Researcher: The starting design is an 85-residue minibinder against an OsmC family protein from Bacillota.

Target sequence: MRHGTVRWQGGSRYVGANDLGLEVPFQGAPREGERREAPSPKDLVLLGLGGCTAVDVVEILHKMRQPLGSLAIDLEAEEPDEHPKVFTQVRLVYRLEGHGLDPERAVRAVALSQQKYCGVSAMIGRTAAIHYAVEVNGQRVYEGTAGVGAATGEGVDGGGTPR

Starting binder sequence: SNYSPRDRRFFEEALQRAIDLFGYSEEEVRRLRPSDLTFLLEMAIVELREVLNEAGITDRRERDRLFRDFRRFLREFRREVEESQ

Predicted starting complex, target first:
Amino acid sequence: MRHGTVRWQGGSRYVGANDLGLEVPFQGAPREGERREAPSPKDLVLLGLGGCTAVDVVEILHKMRQPLGSLAIDLEAEEPDEHPKVFTQVRLVYRLEGHGLDPERAVRAVALSQQKYCGVSAMIGRTAAIHYAVEVNGQRVYEGTAGVGAATGEGVDGGGTPR
Amino acid sequence: SNYSPRDRRFFEEALQRAIDLFGYSEEEVRRLRPSDLTFLLEMAIVELREVLNEAGITDRRERDRLFRDFRRFLREFRREVEESQ
């Protein structure tokens, strides 16, 4: 069982804490006289997606004995104007660097995360189309999709475009 | 019953591709810890998607059956590995 708490701290400010008391600040829409100084709740959902899949990709590449030097993921999400403003499209760009890092193995590690291990991707993908790209040492090597249909157990065939 | 010769070739190819991606020898596969074996077998499912795409298998009903049968094939493989330890 996973537990957490959220406490209002006045104004538009909040703090979340997990079972271990580890905290993350966040902020609703700033009120008059306030500045944006912490992520919004939906920023945390998007960052949670990036974090969840990043953890997978690092672990899988380690198990594949790949020389990963760095990983960054750029994330974008689209929302409608009307409530509830669910994410409808999400885009991830995995930027992997490492001397001797194999592009095919990098693509497969990302595929394994998106198709099986990333629970946040599975959750979001029930309502959003998920588009992702893989870059290795500055070269775009794969584009794929997930989401809509990923809950069928086979995973979504993205029809990736090799580059 | 068992798998058709064609289906078995797809399954064995997918599993072998996953083994190759992780760089395991046959002997290393037999000694994998349960968690590492799970990663291998889940990668094999990813690889079956690629094998079927390359073979031109596009019919949804047939692909669903093949994935269902492959999951059974992989459970049998896991048992063989665990029994050899």
């Amino acid at each position: 069982m996973r537990h957490g708490t959220v406490r209002w701290q006045g104004g538009s400010r909040y703090v979340g804490a997990n079972d271990l008391g580890l905290e993350v600040p966040f902020q609703g829409a700033p009120r008059e006289g306030e500045r944006r100084e912490a992520p919004s709740p939906k920023d945390l959902v998007l960052l949670g997606l990036g974090g969840c899949t990043a953890v997978d990709v690092v672990e899988i590449l380690h198990k594949m004995r790949q020389p990963l030097g760095s990983l960054a993921i750029d994330l974008e999400a689209e929302e409608p104007d009307e409530h509830p403003k669910v994410f409808t499209q999400v885009r991830l760009v995995y930027r992997l660097e490492g001397h001797g890092l194999d592009p095919e193995r990098a693509v497969r590690a990302v595929a394994l995360s998106q198709q099986k291990y990333c629970g946040v991707s599975a959750m979001i993908g029930r309502t959003a189309a998920i588009h992702y790209a893989v870059e290795v040492n500055g070269q775009r090597v794969y584009e794929g999709t997930a989401g809509v249909g990923a809950a069928t157990g086979e995973g979504v065939d993205g029809g990736g475009t090799p580059r | 019953s068992n798998y058709s010769p064609r289906d078995r070739r797809f399954f064995e190819e997918a599993l072998q591709r996953a083994i190759d991606l992780f760089g395991y020898s046959e002997e290393e596969v037999r000694r994998l810890r349960p968690s590492d074996l799970t990663f291998l077998l889940e990668m094999a499912i990813v690889e079956l998607r690629e094998v079927l795409n390359e073979a031109g298998i596009t019919d949804r009903r047939e692909r669903d059956r093949l994935f269902r049968d492959f999951r059974r094939f992989l459970r049998e493989f896991r048992r063989e590995v665990e029994e050899s330890q």

How does the binder sit?

Modeller: The structures and binding changes here are all computed predictions, not measurements. The binder's third helix lies across a patch of the target where nonpolar Ile60 and Leu112 mix with Tyr117 and positively charged Lys63, Arg108 and Lys116. Its first helix meets the target around Met64 and Arg105, and its fourth reaches Glu154 in a target loop. Each mutant is built on and compared with the reference, meaning the best design so far.

Researcher: What does F67K do in the binder's fourth helix?

Modeller: It is predicted to be tolerated, with no gain, so the start remains the reference. Phe67 rests against the target's Glu154, whereas lysine finds no lasting partner despite its complementary charge. The binder's Arg71 also comes near the similarly charged target Lys116. The ring's contact seems to contribute little.

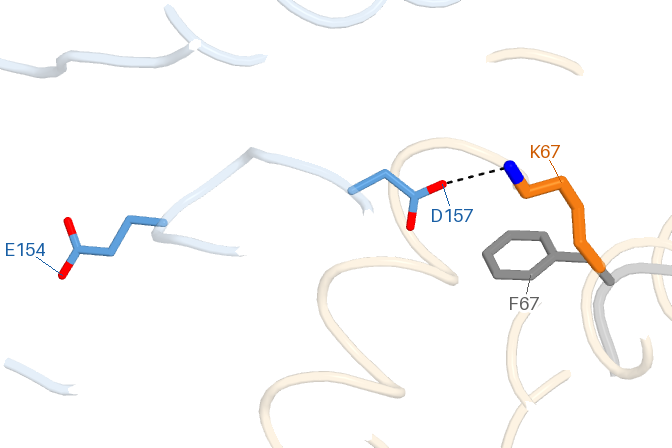
F67K beside target Glu154 and Asp157, with the old side chain in gray, the new one in orange and target residues in blue. The close-ups each come from a single predicted structure, whose polar contacts are dashed; the description keeps to bonds found in a majority of the models.

Researcher: And F22Q, in the first helix?

Modeller: That swap is predicted to be severely damaging. Phe22 lies against the target's Lys63 and Met64, and with glutamine the binder can no longer be placed reliably. A polar amide is probably a poor substitute for a ring that covers methionine and the hydrocarbon stem of lysine.

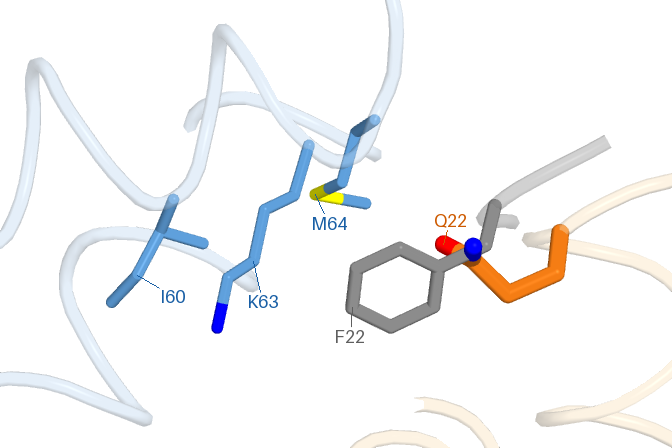
F22Q with target Ile60, Lys63 and Met64.

Researcher: How does E42D/E47M fare in the third helix?

Modeller: Predicted binding is about unchanged, and the pair is not kept. At binder position 42, the shorter aspartate gives up a salt bridge to target Lys116 but hydrogen-bonds to Tyr117 and touches Val156. Met47 still leans on target Arg108, without the salt bridge that glutamate makes. The swaps could each be neutral, or they could cancel.

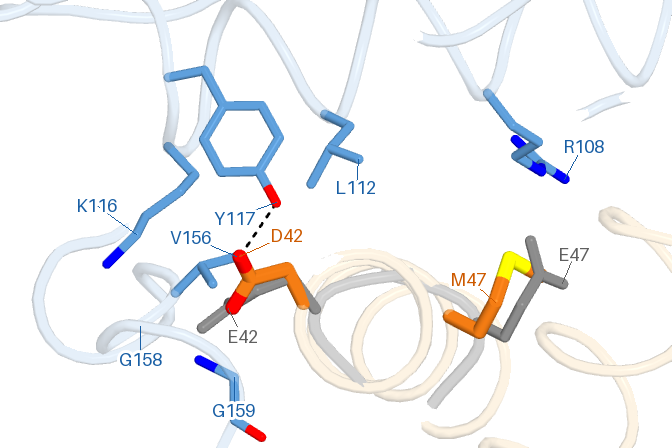
E42D/E47M with target Arg108, Leu112, Lys116, Tyr117 and Val156.

Researcher: What about L21Q/M43V, in the first and third helices?

Modeller: The result is a large predicted loss. In the reference, Leu21 nestles against target Glu104 and Arg108, while Met43 meets Arg108 and Leu112. The mutant has no dependable docked arrangement to inspect. Making one side chain polar and the other shorter plausibly undermines the packing around Arg108, but the blame cannot be divided between them.

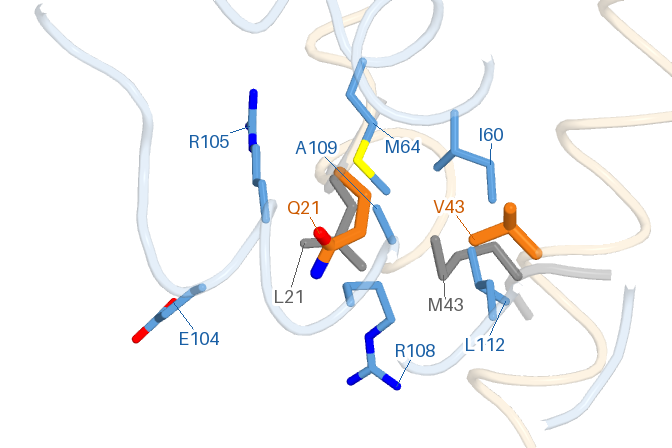
L21Q/M43V with target Met64, Glu104, Arg105, Arg108 and Leu112.

Researcher: What happens with E42D alone?

Modeller: It is predicted to strengthen binding, and this mutant becomes the reference. Here Asp42 retains the salt bridge to target Lys116 while adding a hydrogen bond to Tyr117 and contact with Val156, which the binder's Ile45 also reaches. The shorter side chain seems to position its carboxylate better. This also suggests that E47M cancels the benefit when the two are paired.

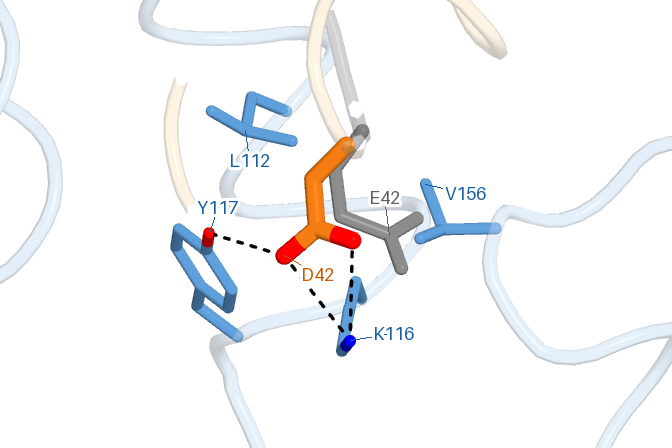
E42D with target Leu112, Lys116, Tyr117 and Val156.

Researcher: How does F67H compare?

Modeller: It is predicted to be neutral and is not carried forward. Histidine sits against target Glu154 much as phenylalanine does. The binder's Asp42 and Ile45 lose touch with target Val156 while other third-helix contacts form, so Val156 may not be essential to the advantage of Asp42.

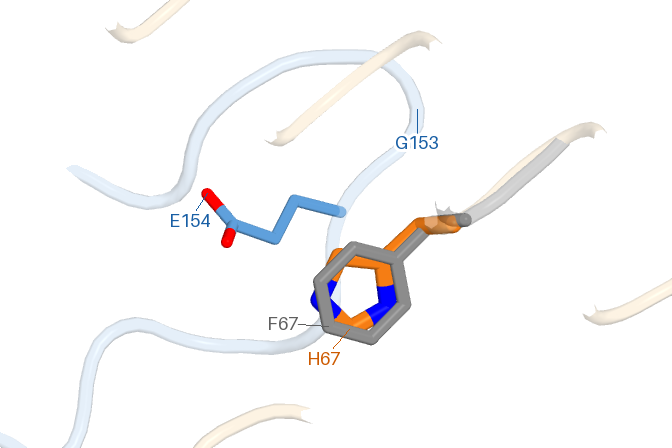
F67H with target Gly153 and Glu154.

Researcher: What about R33S/E50V, in a binder loop and the third helix?

Modeller: Together they are predicted to be advantageous, and both join the reference. Arg33 holds a positive charge near target Lys63, while serine makes no persistent contact. Glu50 lies against target Arg108, which valine only grazes. Relief of repulsion at Lys63 is a plausible reason, although the binder's Arg17 now approaches the positive Arg108, and neither swap is seen alone.

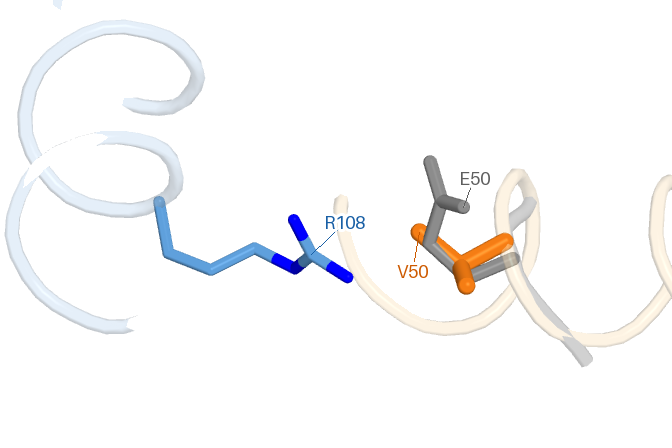
E50V with target Arg108.

Researcher: And E54L/D64R, in the third and fourth helices?

Modeller: The pair is predicted to be tolerated without improving on the reference. Neither glutamate nor leucine at binder position 54 engages the target consistently, and position 64 just brushes target Thr152 with either charge. Both sites appear too peripheral for these swaps to matter.

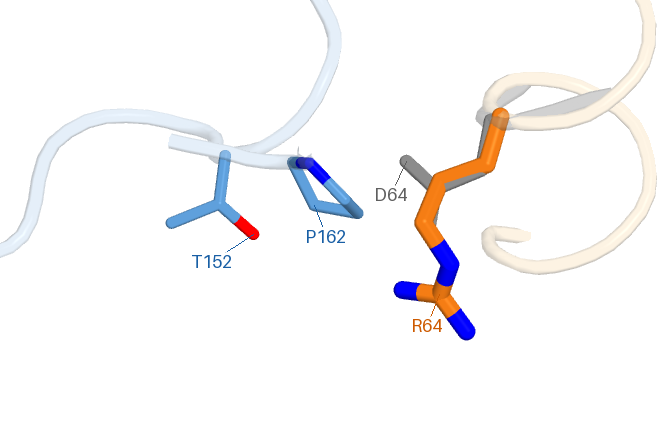
D64R with target Thr152 and Pro162.

Researcher: What does R60Q do in the fourth helix?

Modeller: There is no appreciable predicted change, so Arg60 stays. The arginine has no regular partner on the target, and glutamine only skims target Thr152 and Glu154. Such glancing contact probably buries too little surface to help.

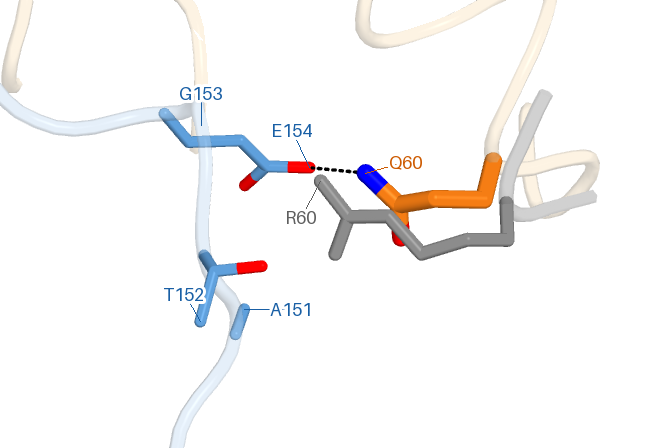
R60Q with target Ala151, Thr152, Gly153 and Glu154.

Researcher: And R75M, farther along that helix?

Modeller: It too is predicted to be neutral, and the reference stands. Neither side chain stays in contact with the target, so the added hydrophobic surface presumably has nothing to cover.

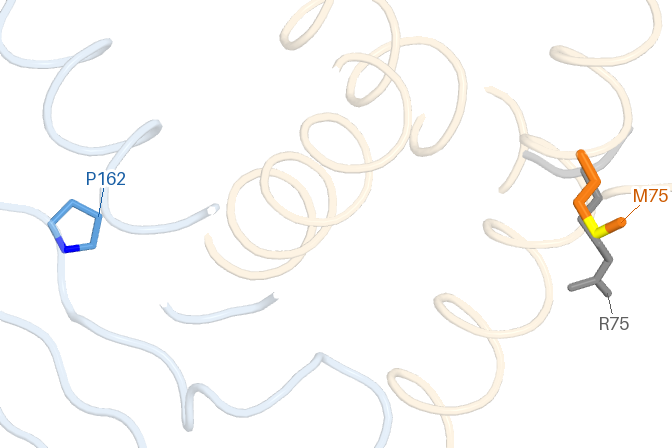
R75M with target Pro162.

Researcher: How does D42S fare?

Modeller: It is predicted to weaken binding. Asp42 fits against target Lys116 and Tyr117, with a salt bridge to the former and a hydrogen bond to the latter. Serine makes only faint contact with these and nearby residues. Its small, neutral hydroxyl apparently cannot stand in for the carboxylate.

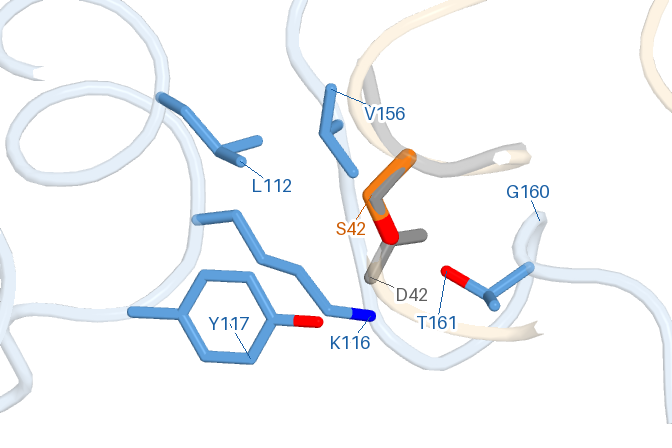
D42S with target Leu112, Lys116, Tyr117, Val156 and Thr161.

Researcher: What about F39M, a turn earlier in the third helix?

Modeller: This brings a large predicted gain, and Met39 enters the reference. Phe39 contacts target Glu59, Ile60, Lys63 and Tyr117, and methionine keeps all but Glu59. A flexible, unbranched nonpolar chain may settle among them more comfortably than a rigid ring, though the contacts alone do not explain the size of the effect.

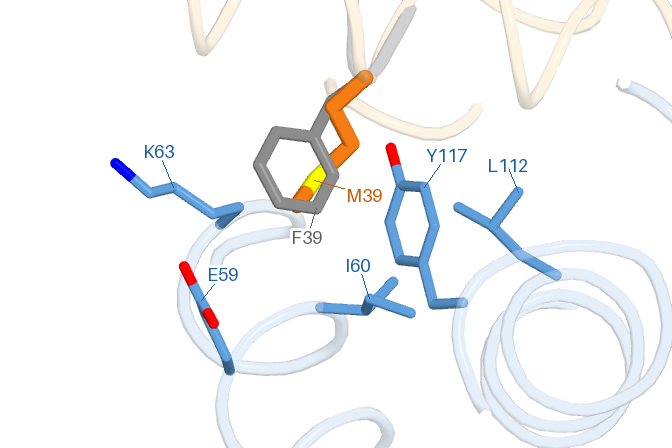
F39M with target Glu59, Ile60, Lys63, Leu112 and Tyr117.

Researcher: What comes of T38Q/F67Y, in the third and fourth helices?

Modeller: The mutant is predicted to be tolerated but no better, so neither swap is kept. Binder position 38 stays at the fringe of target Tyr117, and Tyr67 lies against target Glu154 as phenylalanine does. Met39 also picks up contact with target Glu59, which suggests that avoiding this residue is not the source of methionine's advantage.

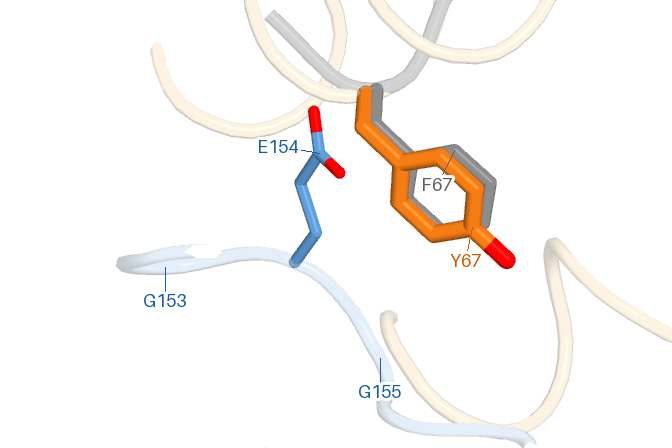
F67Y with target Gly153, Glu154 and Gly155.

Researcher: And D20N/Y24W, in the first helix and the loop after it?

Modeller: That pair is predicted to be damaging. Asn20 preserves the backbone hydrogen bond with target Arg105. Tyr24 lightly touches target Arg65, and tryptophan adds only a similar brush with Lys63, while the binder's Met43 loses contact with target Met64. Removing a negative charge near Arg105 could be costly, or the bulkier ring could disturb nearby packing, but this mutant cannot separate those explanations.

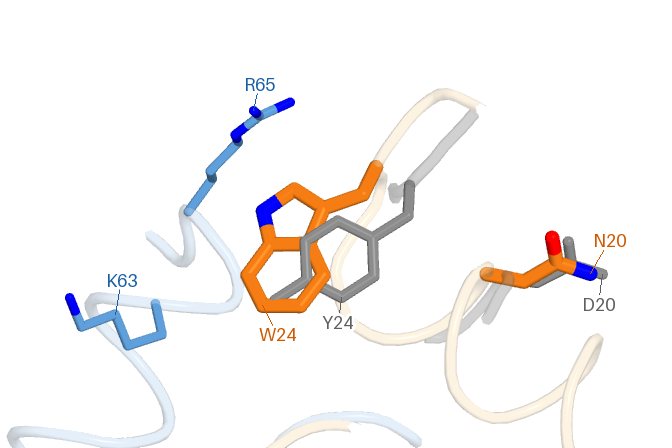
D20N/Y24W with target Lys63 and Arg65.

Researcher: What does D36V do in the third helix?

Modeller: It gives a predicted loss. Asp36 both lies against target Lys63 and forms a salt bridge with it, whereas valine offers only the packing. The binder also shifts on the target, with its Tyr24 engaging target Arg65 and the Lys63 backbone, and its Phe67 leaving Glu154. The charge pair probably helps hold the binder in position.

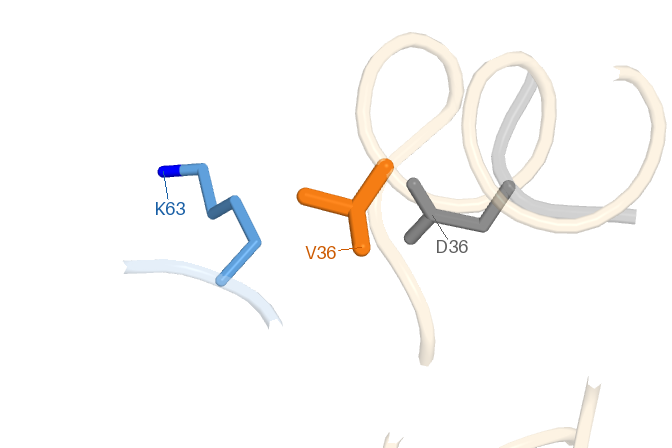
D36V with target Lys63.

Researcher: How about F22L?

Modeller: Binding is predicted to weaken sharply. Leucine still meets target Met64 but lacks phenylalanine's contact with Lys63. Taken with F22Q, this suggests that being nonpolar is not enough at binder position 22, and that the ring's reach and broad face matter.

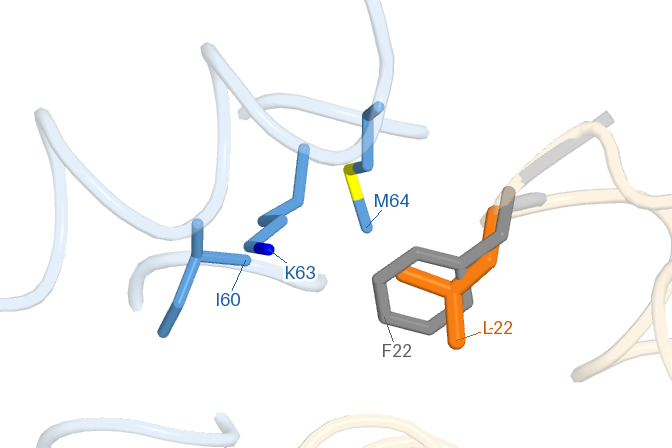
F22L with target Ile60, Lys63 and Met64.

Researcher: What happens with E47R?

Modeller: It is predicted to be strongly damaging. Glu47 forms a salt bridge with target Arg108. Arginine stays against that residue, setting positive charge beside positive charge, and a new salt bridge to target Glu104 apparently fails to compensate. With the cost inferred for E47M, the likely order of preference here is acidic, then neutral, then basic.

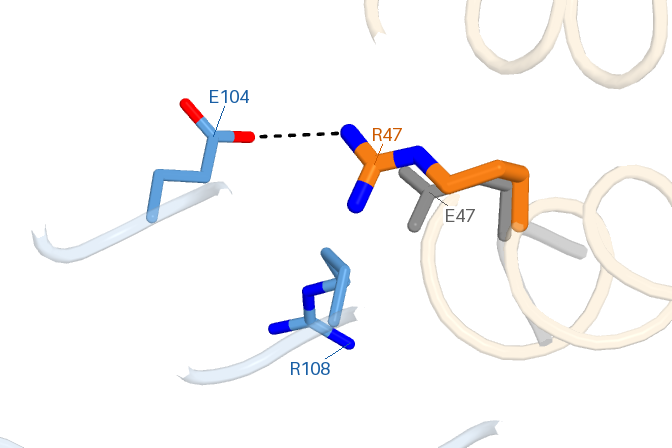
E47R with target Glu104 and Arg108.

Researcher: And D64R on its own?

Modeller: Predicted binding stays level, and the reference is unchanged. Aspartate and arginine each make only marginal contact with target Thr152. As with E54L/D64R, the charge at this edge of the binder seems unimportant.

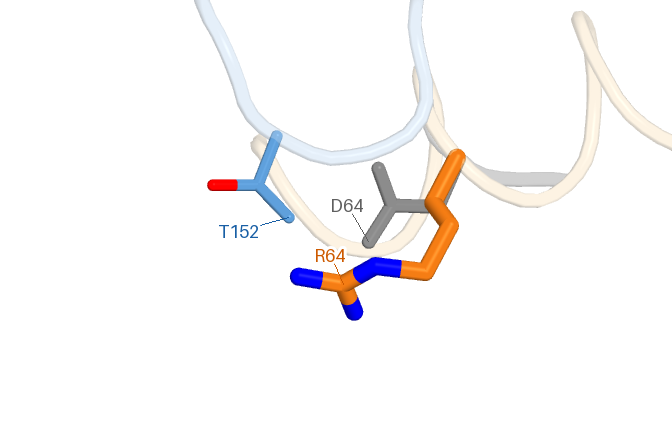
D64R with target Thr152.

Researcher: Which design ranks highest overall?

Modeller: The one carrying R33S/F39M/E42D/E50V, which shows a large predicted gain over the start and has a confidently modelled interface.

Its sequence is: SNYSPRDRRFFEEALQRAIDLFGYSEEEVRRLSPSDLTMLLDMAIVELRVVLNEAGITDRRERDRLFRDFRRFLREFRREVEESQ

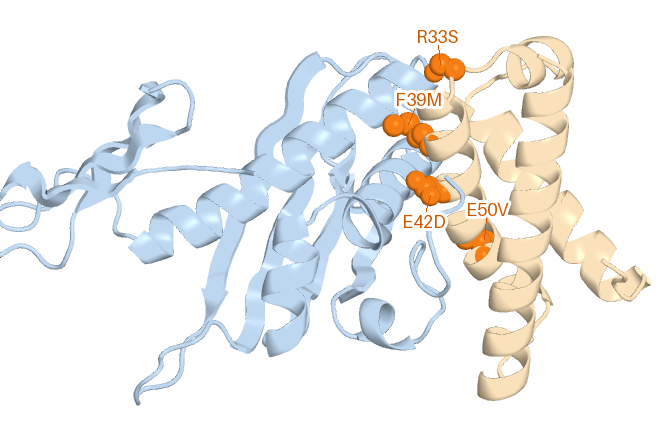
The whole final complex, with the target in pale blue, the binder in pale orange and the side chains that differ from the start as orange spheres.

Researcher: So what does this target want from a binder?

Modeller: The predictions favor nonpolar side chains of particular shapes on the binder's first and third helices. Position 22 prefers phenylalanine against target Lys63 and Met64, while position 39 prefers flexible methionine among target Ile60, Lys63 and Tyr117. The binder's Leu21 and Met43 are worth preserving around target Arg108, although the evidence covers them only as a pair.

Around that packing, they favor acidic residues facing the target's positive side chains: Asp36 at Lys63, Glu47 at Arg108 and Asp42 beside Lys116. At position 42, aspartate outranks both glutamate and serine. In the final complex it keeps its hydrogen bond to target Tyr117, though not the salt bridge to Lys116. Ser33 and Val50 are favored together, possibly because a positive charge leaves the vicinity of target Lys63.

The changes to avoid are replacing the ring at 22 with a smaller or polar side chain, removing the acid at 36 or 42, putting a positive charge at 47, and the pairs L21Q/M43V and D20N/Y24W. Binder positions 38, 54, 60, 64, 67 and 75 accept the swaps examined with little predicted effect either way.